# Fitting an antibody to a basic patch on CII repressor

How do you grip a surface crowded with lysine and arginine? These side chains are flexible, charged at the tip and greasy along the stem, and burying them means replacing the water they lose. That is the problem posed by this largely helical site on CII repressor, the target of our antibody Fv.

Every structure here is modelled, and every verdict on binding is a prediction from those models, not a measurement.

Target: MKSAIEKAIDIAGGVNALARAVGVKQPSVSRWRKIGLVGVEHVPDVSAVTGIPAHELRPDKPKLFPHPSLAHTEDGVCEGDKQ

Starting antibody: VH: EVQLVESGGGLVQPGGSLRLSCAASGFYVNQFMMNWVRQAPGKGLEWVGEINNPLSGSTTHYAESVKGRFTISRDDSKNSLYLQMNSLKTEDTAVYYCAREMPEYDRGVIFPIGFYPWGQGTTVTVSS VL: DIVMTQTPLSLSVTPGQPASISCKSSQSLVDDEGRNGLNWVLQKPGQSPQRLIYELSIRSSGVPDRFSGSGSGTDFTLKISRVEAEDVGVYYCMQSLDPSTFGQGTKLEIK

The predicted pose of the binder on its target:
């Protein structure tokens, strides 16, 4: 129903409140709400302020913000190597 | 070439319902934020609502004037956007346009950069 | 919602002369990346709206360079350096933050 950024806004008490808590301009938060994705650079701050997991704030960036339960699913095959 | 074509407009009595359709070609509606905008006779453009892409949860937002009465949906199999209008009022009389909101990716942020394309519009008349 | 206010609401211009349309927003449209959420939309007589300028000053494909956009975080201007007959229509400023809102429109006519 609500996006992760919309939940973040509700938790913080509004667009202006989240902007102040994260240290960004209000138009940045408004744009995040419209797009449904937090700016990559600010994901850790929004996560810390709201408790929303980073992988929910940017599900399109799983390498940067992996799902915690998937971070330990390694089968021991090392093909493809780290890049 | 990208194109949007609205249909389903017509004459309806106050309190009635109508469903508008917006068929897309040249792109997939489920990869973009899509919008409805209306224009009352002799008046300016008024944003009606939006539906986000599935990556953002396909969330919907509406202008206060239509909230609770209008519902936006998307059908991927028909590559189409819909506007379900209930409890229609004479004030809802307008030409209704659908429009794709263009994204631009920059430095890990996605920016909305206006509406392109717009459809040709479909006319809704609400009168007794 | 962000209120967009246009002036003038009507403008009559002799062909070949410049035209200028103002738009004010109730709050800043500039984000932390410095990108401006202001757009201009043109609706020619009997046609659907079309994107004219986005991100304050970037012309859409096919828009002649006699159209230019400029402004600050709350005060914006669309200029047409030399008005031509094909420029008649209604010009709207629009902000692309959340939710999108339009100015009242400025009708441009040839005198």
């Amino acid at each position: 129903m609500k996006s992760a950024i919309e939940k973040a806004i509700d938790i913080a008490g509004g667009v202006n409140a989240l902007a102040r808590a994260v240290g960004v301009k209000q138009p940045s938060v408004s744009r995040w709400r419209k797009i449904g994705l937090v700016g990559v650079e600010h994901v850790p701050d929004v996560s810390a302020v709201t408790g929303i997991p980073a992988h929910e704030l940017r599900p399109d960036k799983p390498k940067l913000f992996p799902h915690p339960s998937l971070a330990h699913t390694e089968d021991g095959v090392c093909e493809g190597d780290k890049q | 070439e990208v194109q949007l074509v609205e249909s389903g407009g017509g004459l309806v009595q106050p309190g009635g319902s109508l469903r508008l359709s917006c068929a897309a070609s040249g792109f997939y509606v489920n990869q973009f934020m899509m919008n409805w905008v209306r224009q009352a006779p002799g008046k300016g453009l008024e944003w009606v609502g939006e539906i986000n892409n599935p990556l953002s949860g396909s969330t919907t937002h509406y202008a206060e004037s239509v909230k609770g009465r209008f519902t936006i949906s998307r059908d991927d199999s028909k590559n189409s956007l819909y506007l379900q209008m209930n409890s229609l009022k004479t004030e809802d009389t307008a030409v209704y346009y659908c429009a794709r909101e263009m994204p631009e990716y920059d430095r890990g942020v996605i920016f909305p950069i206006g509406f392109y394309p717009w459809g040709q519009g479909t006319t809704v008349t609400v009168s007794s | 919602d962000i209120v967009m206010t246009q002036t003038p609401l009507s403008l009559s211009v002799t062909p070949g002369q410049p035209a200028s349309i103002s738009c004010k927003s109730s709050q800043s449209l500039v984000d932390d990346e410095g990108r401006n959420g202001l757009n201009w939309v043109l609706q020619k007589p009997g046609q659907s709206p079309q994107r004219l300028i986005y991100e304050l000053s970037i012309r859409s494909s096919g828009v002649p360079d006699r159209f230019s956009g400029s402004g600050s975080g709350t005060d914006f201007t669309l200029k047409i350096s030399r008005v031509e007959a094909e420029d008649v229509g209604v010009y709207y400023c629009m902000q692309s933050l959340d939710p999108s809102t339009f100015g009242q429109g400025t009708k441009l006519e040839i005198k």

Residues are numbered sequentially along each chain, not by an antibody scheme. Each trial mutates the baseline, the best design so far, and is compared with it. Only helpful trials carry forward.

## Trial 1: heavy-chain G108->E, light-chain D32->S

What happens when CDR-H3 gains an acid and CDR-L1 loses one?

Result: The pair is predicted to be harmful. In the baseline, the heavy-chain G108 backbone hydrogen-bonds to target R58. Light-chain D32 rests against target V24 and K25, hydrogen-bonding to S28 and the K25 backbone. The variant cannot be placed reliably, so the fate of these contacts is unknown.

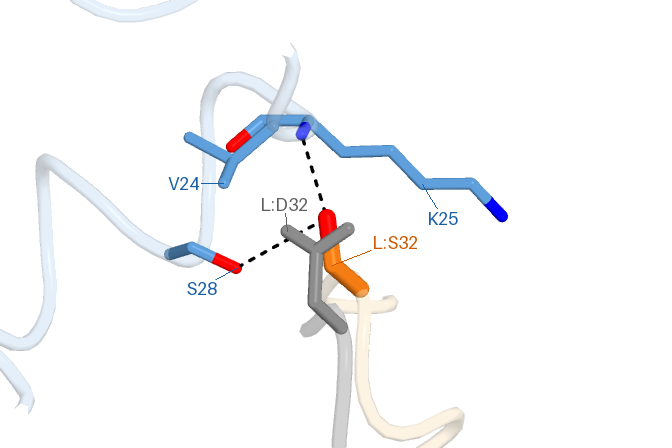
Light-chain D32->S, with the old side chain gray, the new one orange, and target V24, K25 and S28 blue. Each close-up shows one of several predicted models, with close polar atoms joined by dashes; the text goes by what most predictions agree on, which may be fewer bonds.

## Trial 2: light-chain L29->Y and R35->K

How does CDR-L1 take an aromatic ring and a different base?

Result: These mutations are predicted to be harmful. Light-chain L29 only grazes target P27, while light-chain R35 sits near the like-charged target R31. Lysine keeps that charge, but without a dependable model the cause stays open.

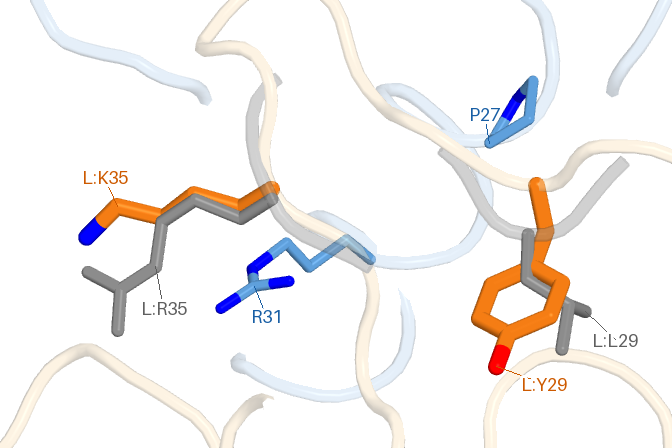
Light-chain L29->Y and R35->K with target P27 and R31.

## Trial 3: heavy-chain N52->R and I110->L

What about arginine in CDR-H2 and a leucine in CDR-H3?

Result: The combination is predicted to be helpful and becomes the baseline. Heavy-chain N52 hydrogen-bonds to the target K34 backbone. Arginine instead reaches the target R33 backbone and lies against K34, which may outweigh the repulsion from R33. Heavy-chain L110 keeps the contact with target I35.

Nearby, heavy-chain G108 gains a backbone-to-backbone hydrogen bond with target V40, heavy-chain N53 bonds to the target I35 backbone, and heavy-chain L55 meets target L37. Neither mutation can take sole credit.

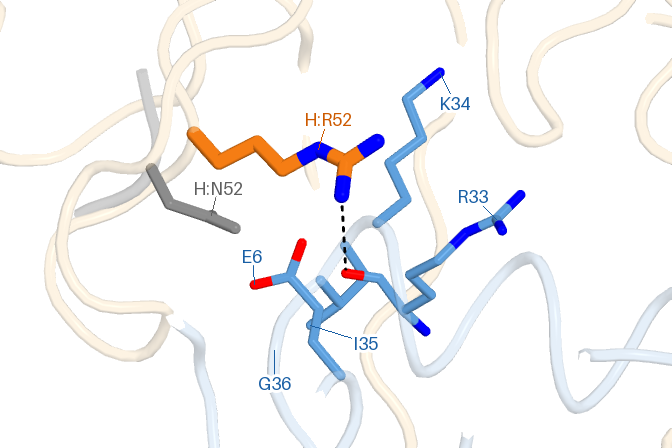
Heavy-chain N52->R with target E6, R33, K34, I35 and G36.

## Trial 4: light-chain D31->E and D98->Y

What if a CDR-L1 acid lengthens and a CDR-L3 acid turns aromatic?

Result: This is predicted to be very harmful. Light-chain D31 forms a salt bridge with target R31, as light-chain D98 does with target R33. No reliable arrangement emerges, but tyrosine removes a charge, and glutamate may misplace the other.

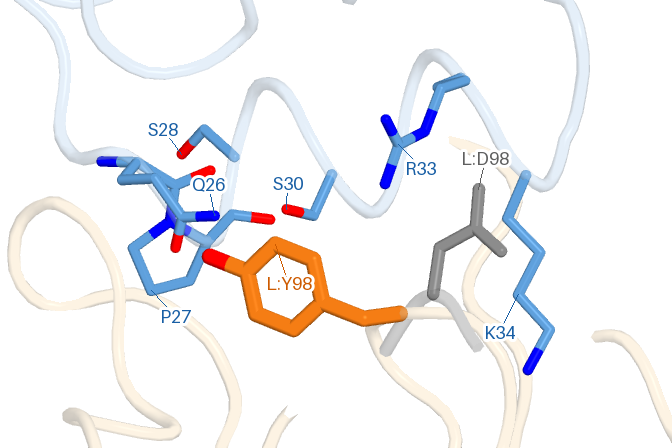
Light-chain D98->Y, overlaid on the baseline pose, with target S30, R33 and K34.

## Trial 5: heavy-chain V109->L, light-chain D32->W

How do larger side chains fare in CDR-H3 and CDR-L1?

Result: Together they are predicted to be strongly harmful. Heavy-chain V109 merely brushes target G39, whereas light-chain D32 hydrogen-bonds to target K25 and S28. Tryptophan plausibly disrupts that polar fit, though the variant's placement is uncertain.

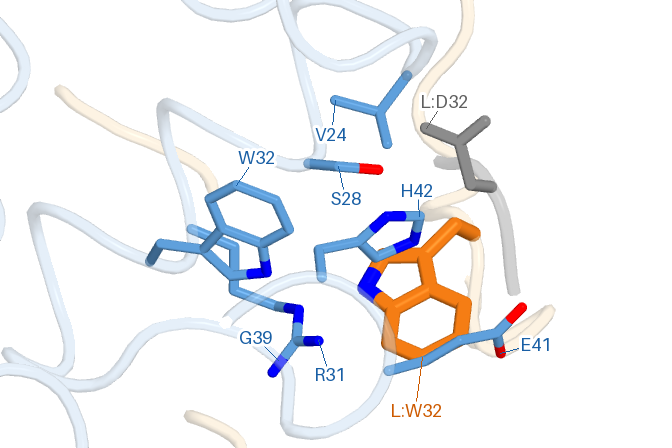
Light-chain D32->W with target V24, S28, R31 and H42.

## Trial 6: heavy-chain R52->H and F111->W

What do histidine in CDR-H2 and a bigger CDR-H3 ring bring?

Result: The exchange is predicted to be harmful. Histidine keeps the bond to the target R33 backbone, and tryptophan, like phenylalanine, lies against target R31. The cost may be indirect: heavy-chain G108 loses its bonds to target V40 and R58, and heavy-chain P112 leaves target R31.

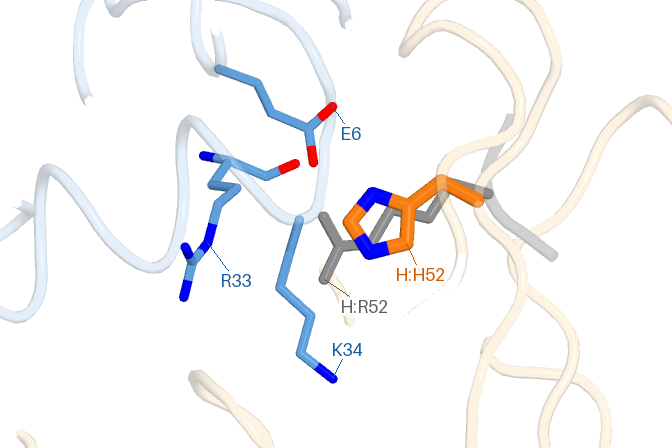
Heavy-chain R52->H with target E6, R33 and K34.

## Trial 7: light-chain D32->L and D98->E

Suppose one aspartate turns hydrophobic and another grows longer?

Result: The change is predicted to be severely harmful, and it yields no trustworthy complex. Leucine cannot reproduce aspartate's side-chain hydrogen bonds to target K25 and S28. Glutamate keeps the charge facing target R33, but perhaps not the geometry.

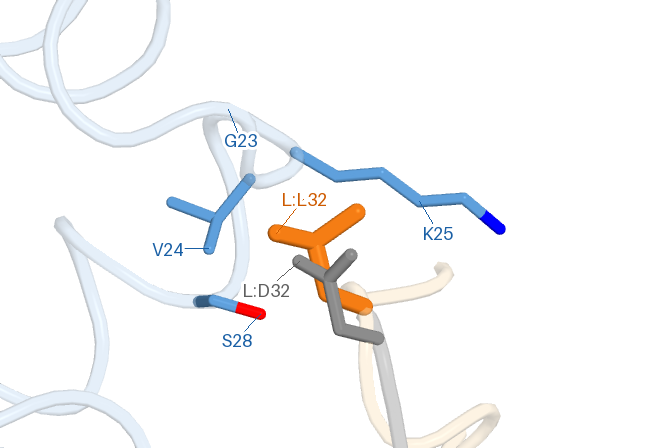
Light-chain D32->L, overlaid on the baseline pose, with target V24, K25 and S28.

## Trial 8: heavy-chain E101->Y, light-chain D32->W

What if aromatics replace acids in CDR-H3 and CDR-L1?

Result: Doing so is predicted to be very harmful. It removes the heavy-chain carboxylate that pairs with target K34 and the light-chain one that bonds to target S28. Either loss could matter, and the model is too uncertain to separate them.

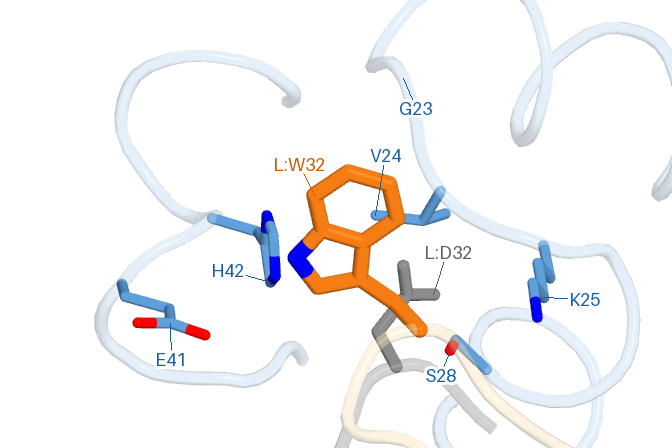
Light-chain D32->W with target V24, K25, S28 and H42.

## Trial 9: heavy-chain R52->D, light-chain R35->V

How does a basic site respond when the antibody sheds arginines?

Result: The pair is predicted to be harmful. Heavy-chain D52 gains a salt bridge with target R33, but gives up arginine's backbone bond and sits near the acidic target E6. Heavy-chain G108 also lets go of target V40 and R58. Light-chain position 35 stays marginal to target R31. Matching overall charge appears insufficient.

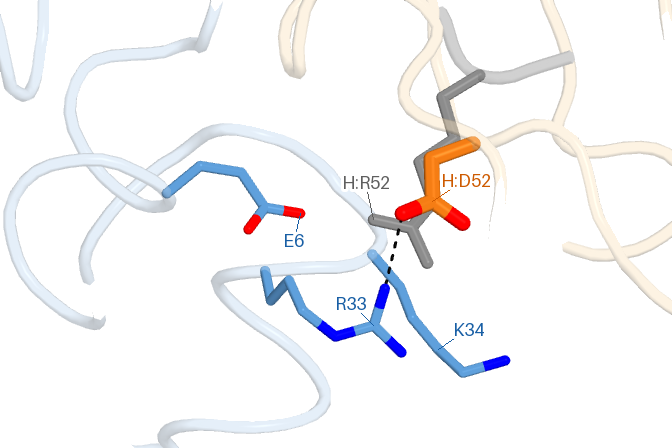
Heavy-chain R52->D with target E6, R33 and K34.

## Trial 10: heavy-chain P112->Q, light-chain V30->A

What follows from a polar residue in CDR-H3 and a smaller one in CDR-L1?

Result: This is predicted to be harmless but no gain, so the baseline stays. Proline nestles against target R31, K34 and I35, which glutamine only skims. Light-chain position 30 remains peripheral. Heavy-chain G108 loses its target bonds, but new packing may compensate, including heavy-chain P103 against target I35.

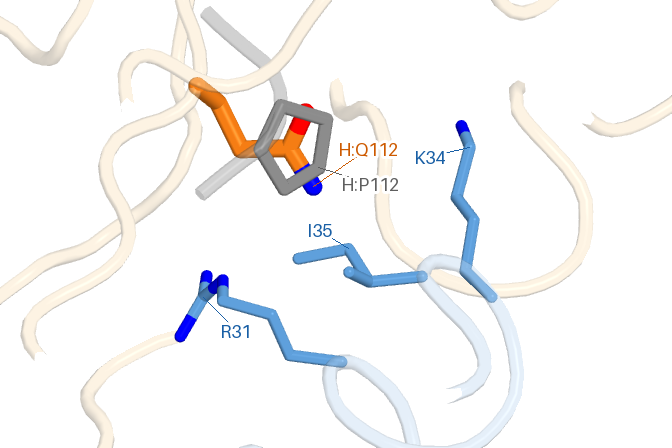
Heavy-chain P112->Q with target R31, K34 and I35.

## Trial 11: heavy-chain M33->Y and S56->L

What does added bulk do in CDR-H1 and CDR-H2?

Result: It is predicted to be harmful. Tyrosine keeps methionine's contact with target K34 and adds hydrogen bonds to the K34 and I35 backbone. Leucine, replacing a loosely engaged serine, settles against target G36 and L37. However, heavy-chain N53 and L55 lose their holds on target I35 and L37, so the gains may come at their neighbours' expense.

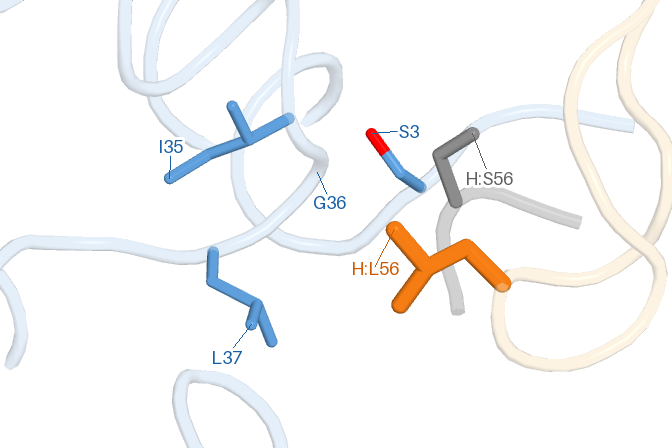
Heavy-chain S56->L with target S3, I35, G36 and L37.

## Trial 12: light-chain D31->L and D98->R

What if one negative charge is removed and another reversed?

Result: These mutations are predicted to be highly harmful. Neither side chain can maintain the salt bridges to target R31 and R33, and arginine would probably be repelled. The variant finds no convincing bound position.

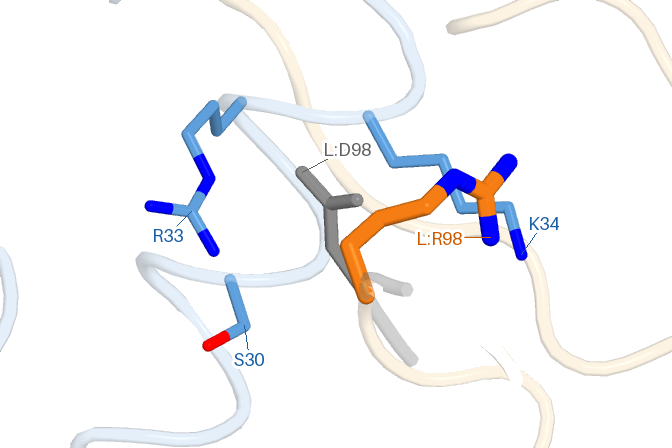
Light-chain D98->R, overlaid on the baseline pose, with target S30, R33 and K34.

## Trial 13: light-chain R35->Y and D98->Q

How do neutral replacements for a base and an acid fare?

Result: The swap is predicted to be harmful. Tyrosine engages target R31 more closely than arginine, but glutamine forfeits the salt bridge to target R33. Light-chain L97 and S100 also lose their hydrogen bonds to target K34, suggesting that the aspartate helps position CDR-L3.

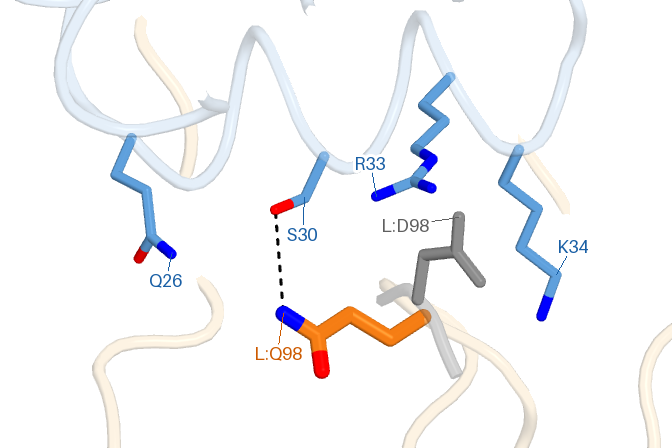
Light-chain D98->Q with target Q26, S30, R33 and K34.

## Trial 14: heavy-chain S56->A, light-chain D32->N

What comes of dropping a CDR-H2 hydroxyl and turning a CDR-L1 acid into an amide?

Result: The combination is predicted to be harmful. Alanine remains at the fringe, and asparagine preserves aspartate's contacts with target V24, K25 and S28. Lost attraction to K25 may matter, as may the loss of heavy-chain G108's bonds to target V40 and R58.

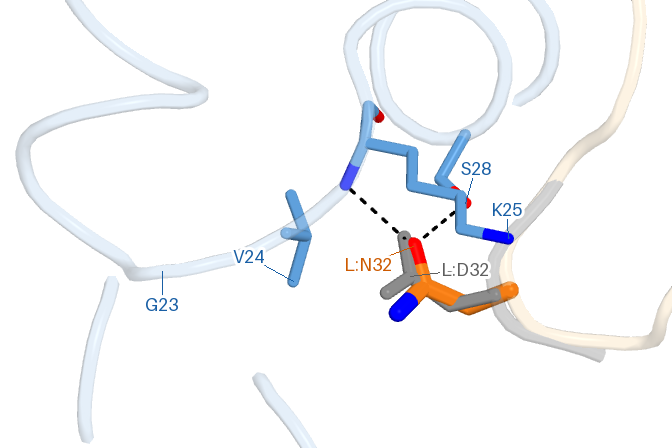
Light-chain D32->N with target G23, V24, K25 and S28.

## Trial 15: heavy-chain S56->A and P103->V

And the same alanine paired with a valine in CDR-H3?

Result: This pairing is predicted to be helpful, and both mutations join the baseline. Heavy-chain P103 has no consistent target contact, whereas valine sits against target I35. Alanine again makes only glancing contact. Better hydrophobic cover of I35 is a plausible explanation, although valine is never tested alone.

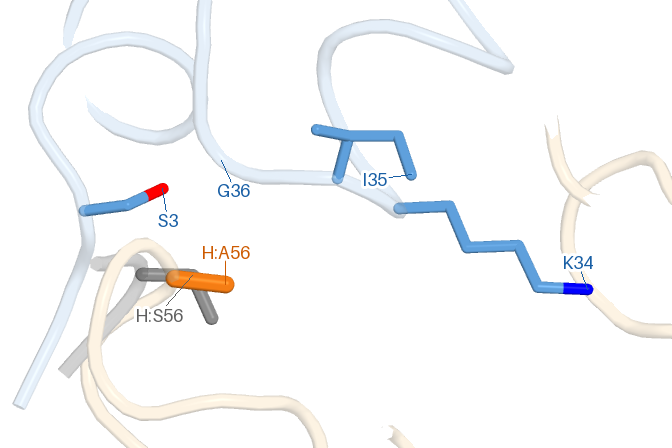
Heavy-chain S56->A with target S3, K34, I35 and G36.

## Trial 16: heavy-chain F111->Y, light-chain D32->P

What do a CDR-H3 hydroxyl and a CDR-L1 proline change?

Result: They are predicted to be harmful. Tyrosine retains the ring's contact with target R31. Proline, though, scarcely reaches target K25 and loses the hydrogen bonds to K25 and S28, making it the likelier cause.

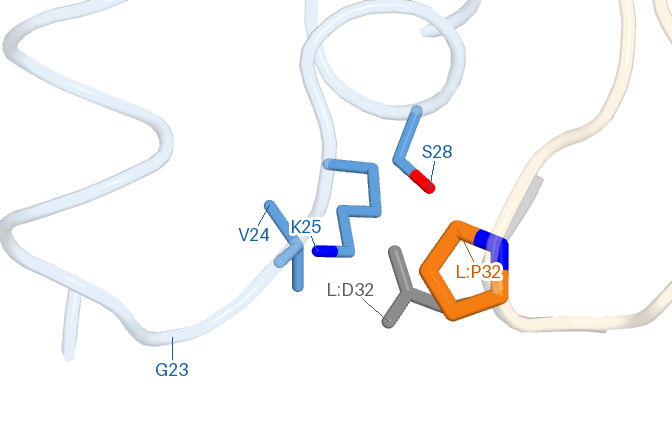
Light-chain D32->P with target G23, V24, K25 and S28.

## Trial 17: heavy-chain P112->F, light-chain D31->H

How do aromatic rings suit these CDR-H3 and CDR-L1 positions?

Result: The pair is predicted to be very harmful. Both original residues engage target R31, proline through packing and aspartate through charge. Bulky rings may crowd it while removing its salt bridge, but no reliable structure confirms this.

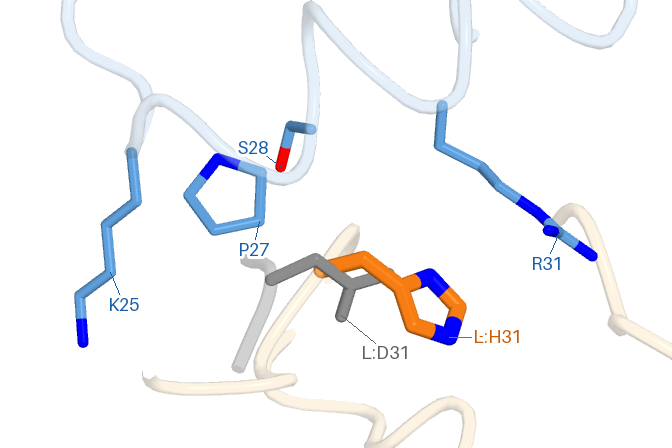
Light-chain D31->H with target K25, P27, S28 and R31.

## Trial 18: heavy-chain D106->V, light-chain V30->L

What if CDR-H3 and CDR-L1 both become more hydrophobic?

Result: The change is predicted to be helpful and is carried forward. Heavy-chain position 106 has no lasting target contact before or after, and light-chain position 30 still just grazes target K25 and P27. Heavy-chain L110 gains contact with target L37, while light-chain L97 loses its bond to target K34. These contacts do not clearly explain the improvement.

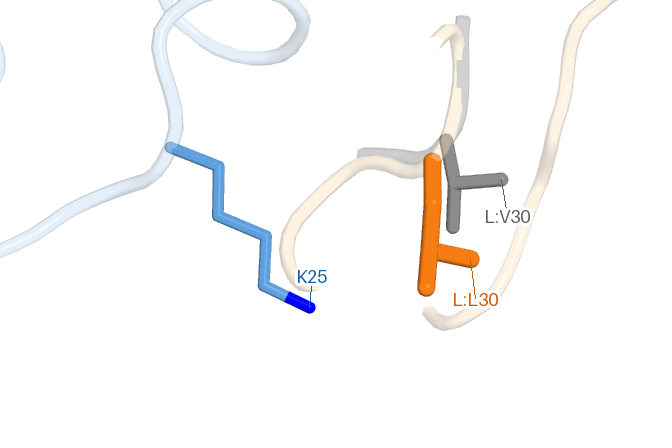
Light-chain V30->L with target K25.

## The resulting antibody

The best design comes from trial 18 and is predicted to bind far better than the start, with a confidently modelled interface. It carries heavy-chain N52->R, S56->A, P103->V, D106->V and I110->L, plus light-chain V30->L.

Final antibody: VH: EVQLVESGGGLVQPGGSLRLSCAASGFYVNQFMMNWVRQAPGKGLEWVGEIRNPLAGSTTHYAESVKGRFTISRDDSKNSLYLQMNSLKTEDTAVYYCAREMVEYVRGVLFPIGFYPWGQGTTVTVSS VL: DIVMTQTPLSLSVTPGQPASISCKSSQSLLDDEGRNGLNWVLQKPGQSPQRLIYELSIRSSGVPDRFSGSGSGTDFTLKISRVEAEDVGVYYCMQSLDPSTFGQGTKLEIK

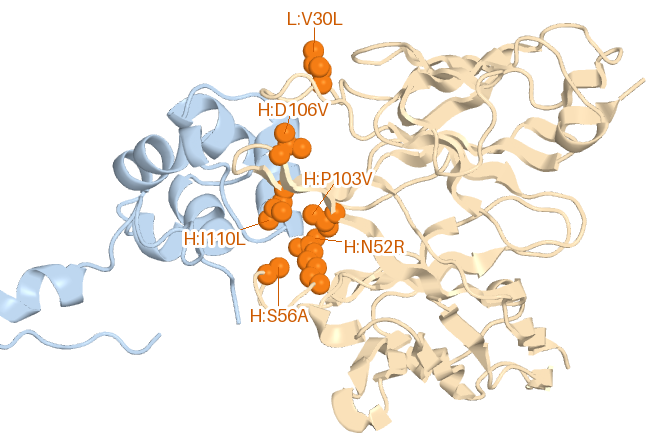
The final complex, with the target pale blue, the antibody pale orange and the mutated side chains as orange spheres.

## What this target wants

The predictions favor precisely placed acids: light-chain D31 for target R31, light-chain D98 for target R33, heavy-chain E101 for target K34, and light-chain D32 for hydrogen bonds to target K25 and S28. Beside these, they favor nonpolar packing, with heavy-chain V103, L110 and P112 around target I35 and heavy-chain F111 against target R31.

Backbone bonds complete the modelled interface. Heavy-chain R52 reaches the target R33 backbone despite their like charges, and heavy-chain G108 bonds to target V40 and R58.

Because mutations come in pairs, lessons about single positions remain inferences. Still, the predictions argue against replacing those light-chain aspartates, even with glutamate or an amide, and against larger aromatics at heavy-chain positions 33, 111 and 112. They favor keeping the acidic anchors and making modest aliphatic changes around them.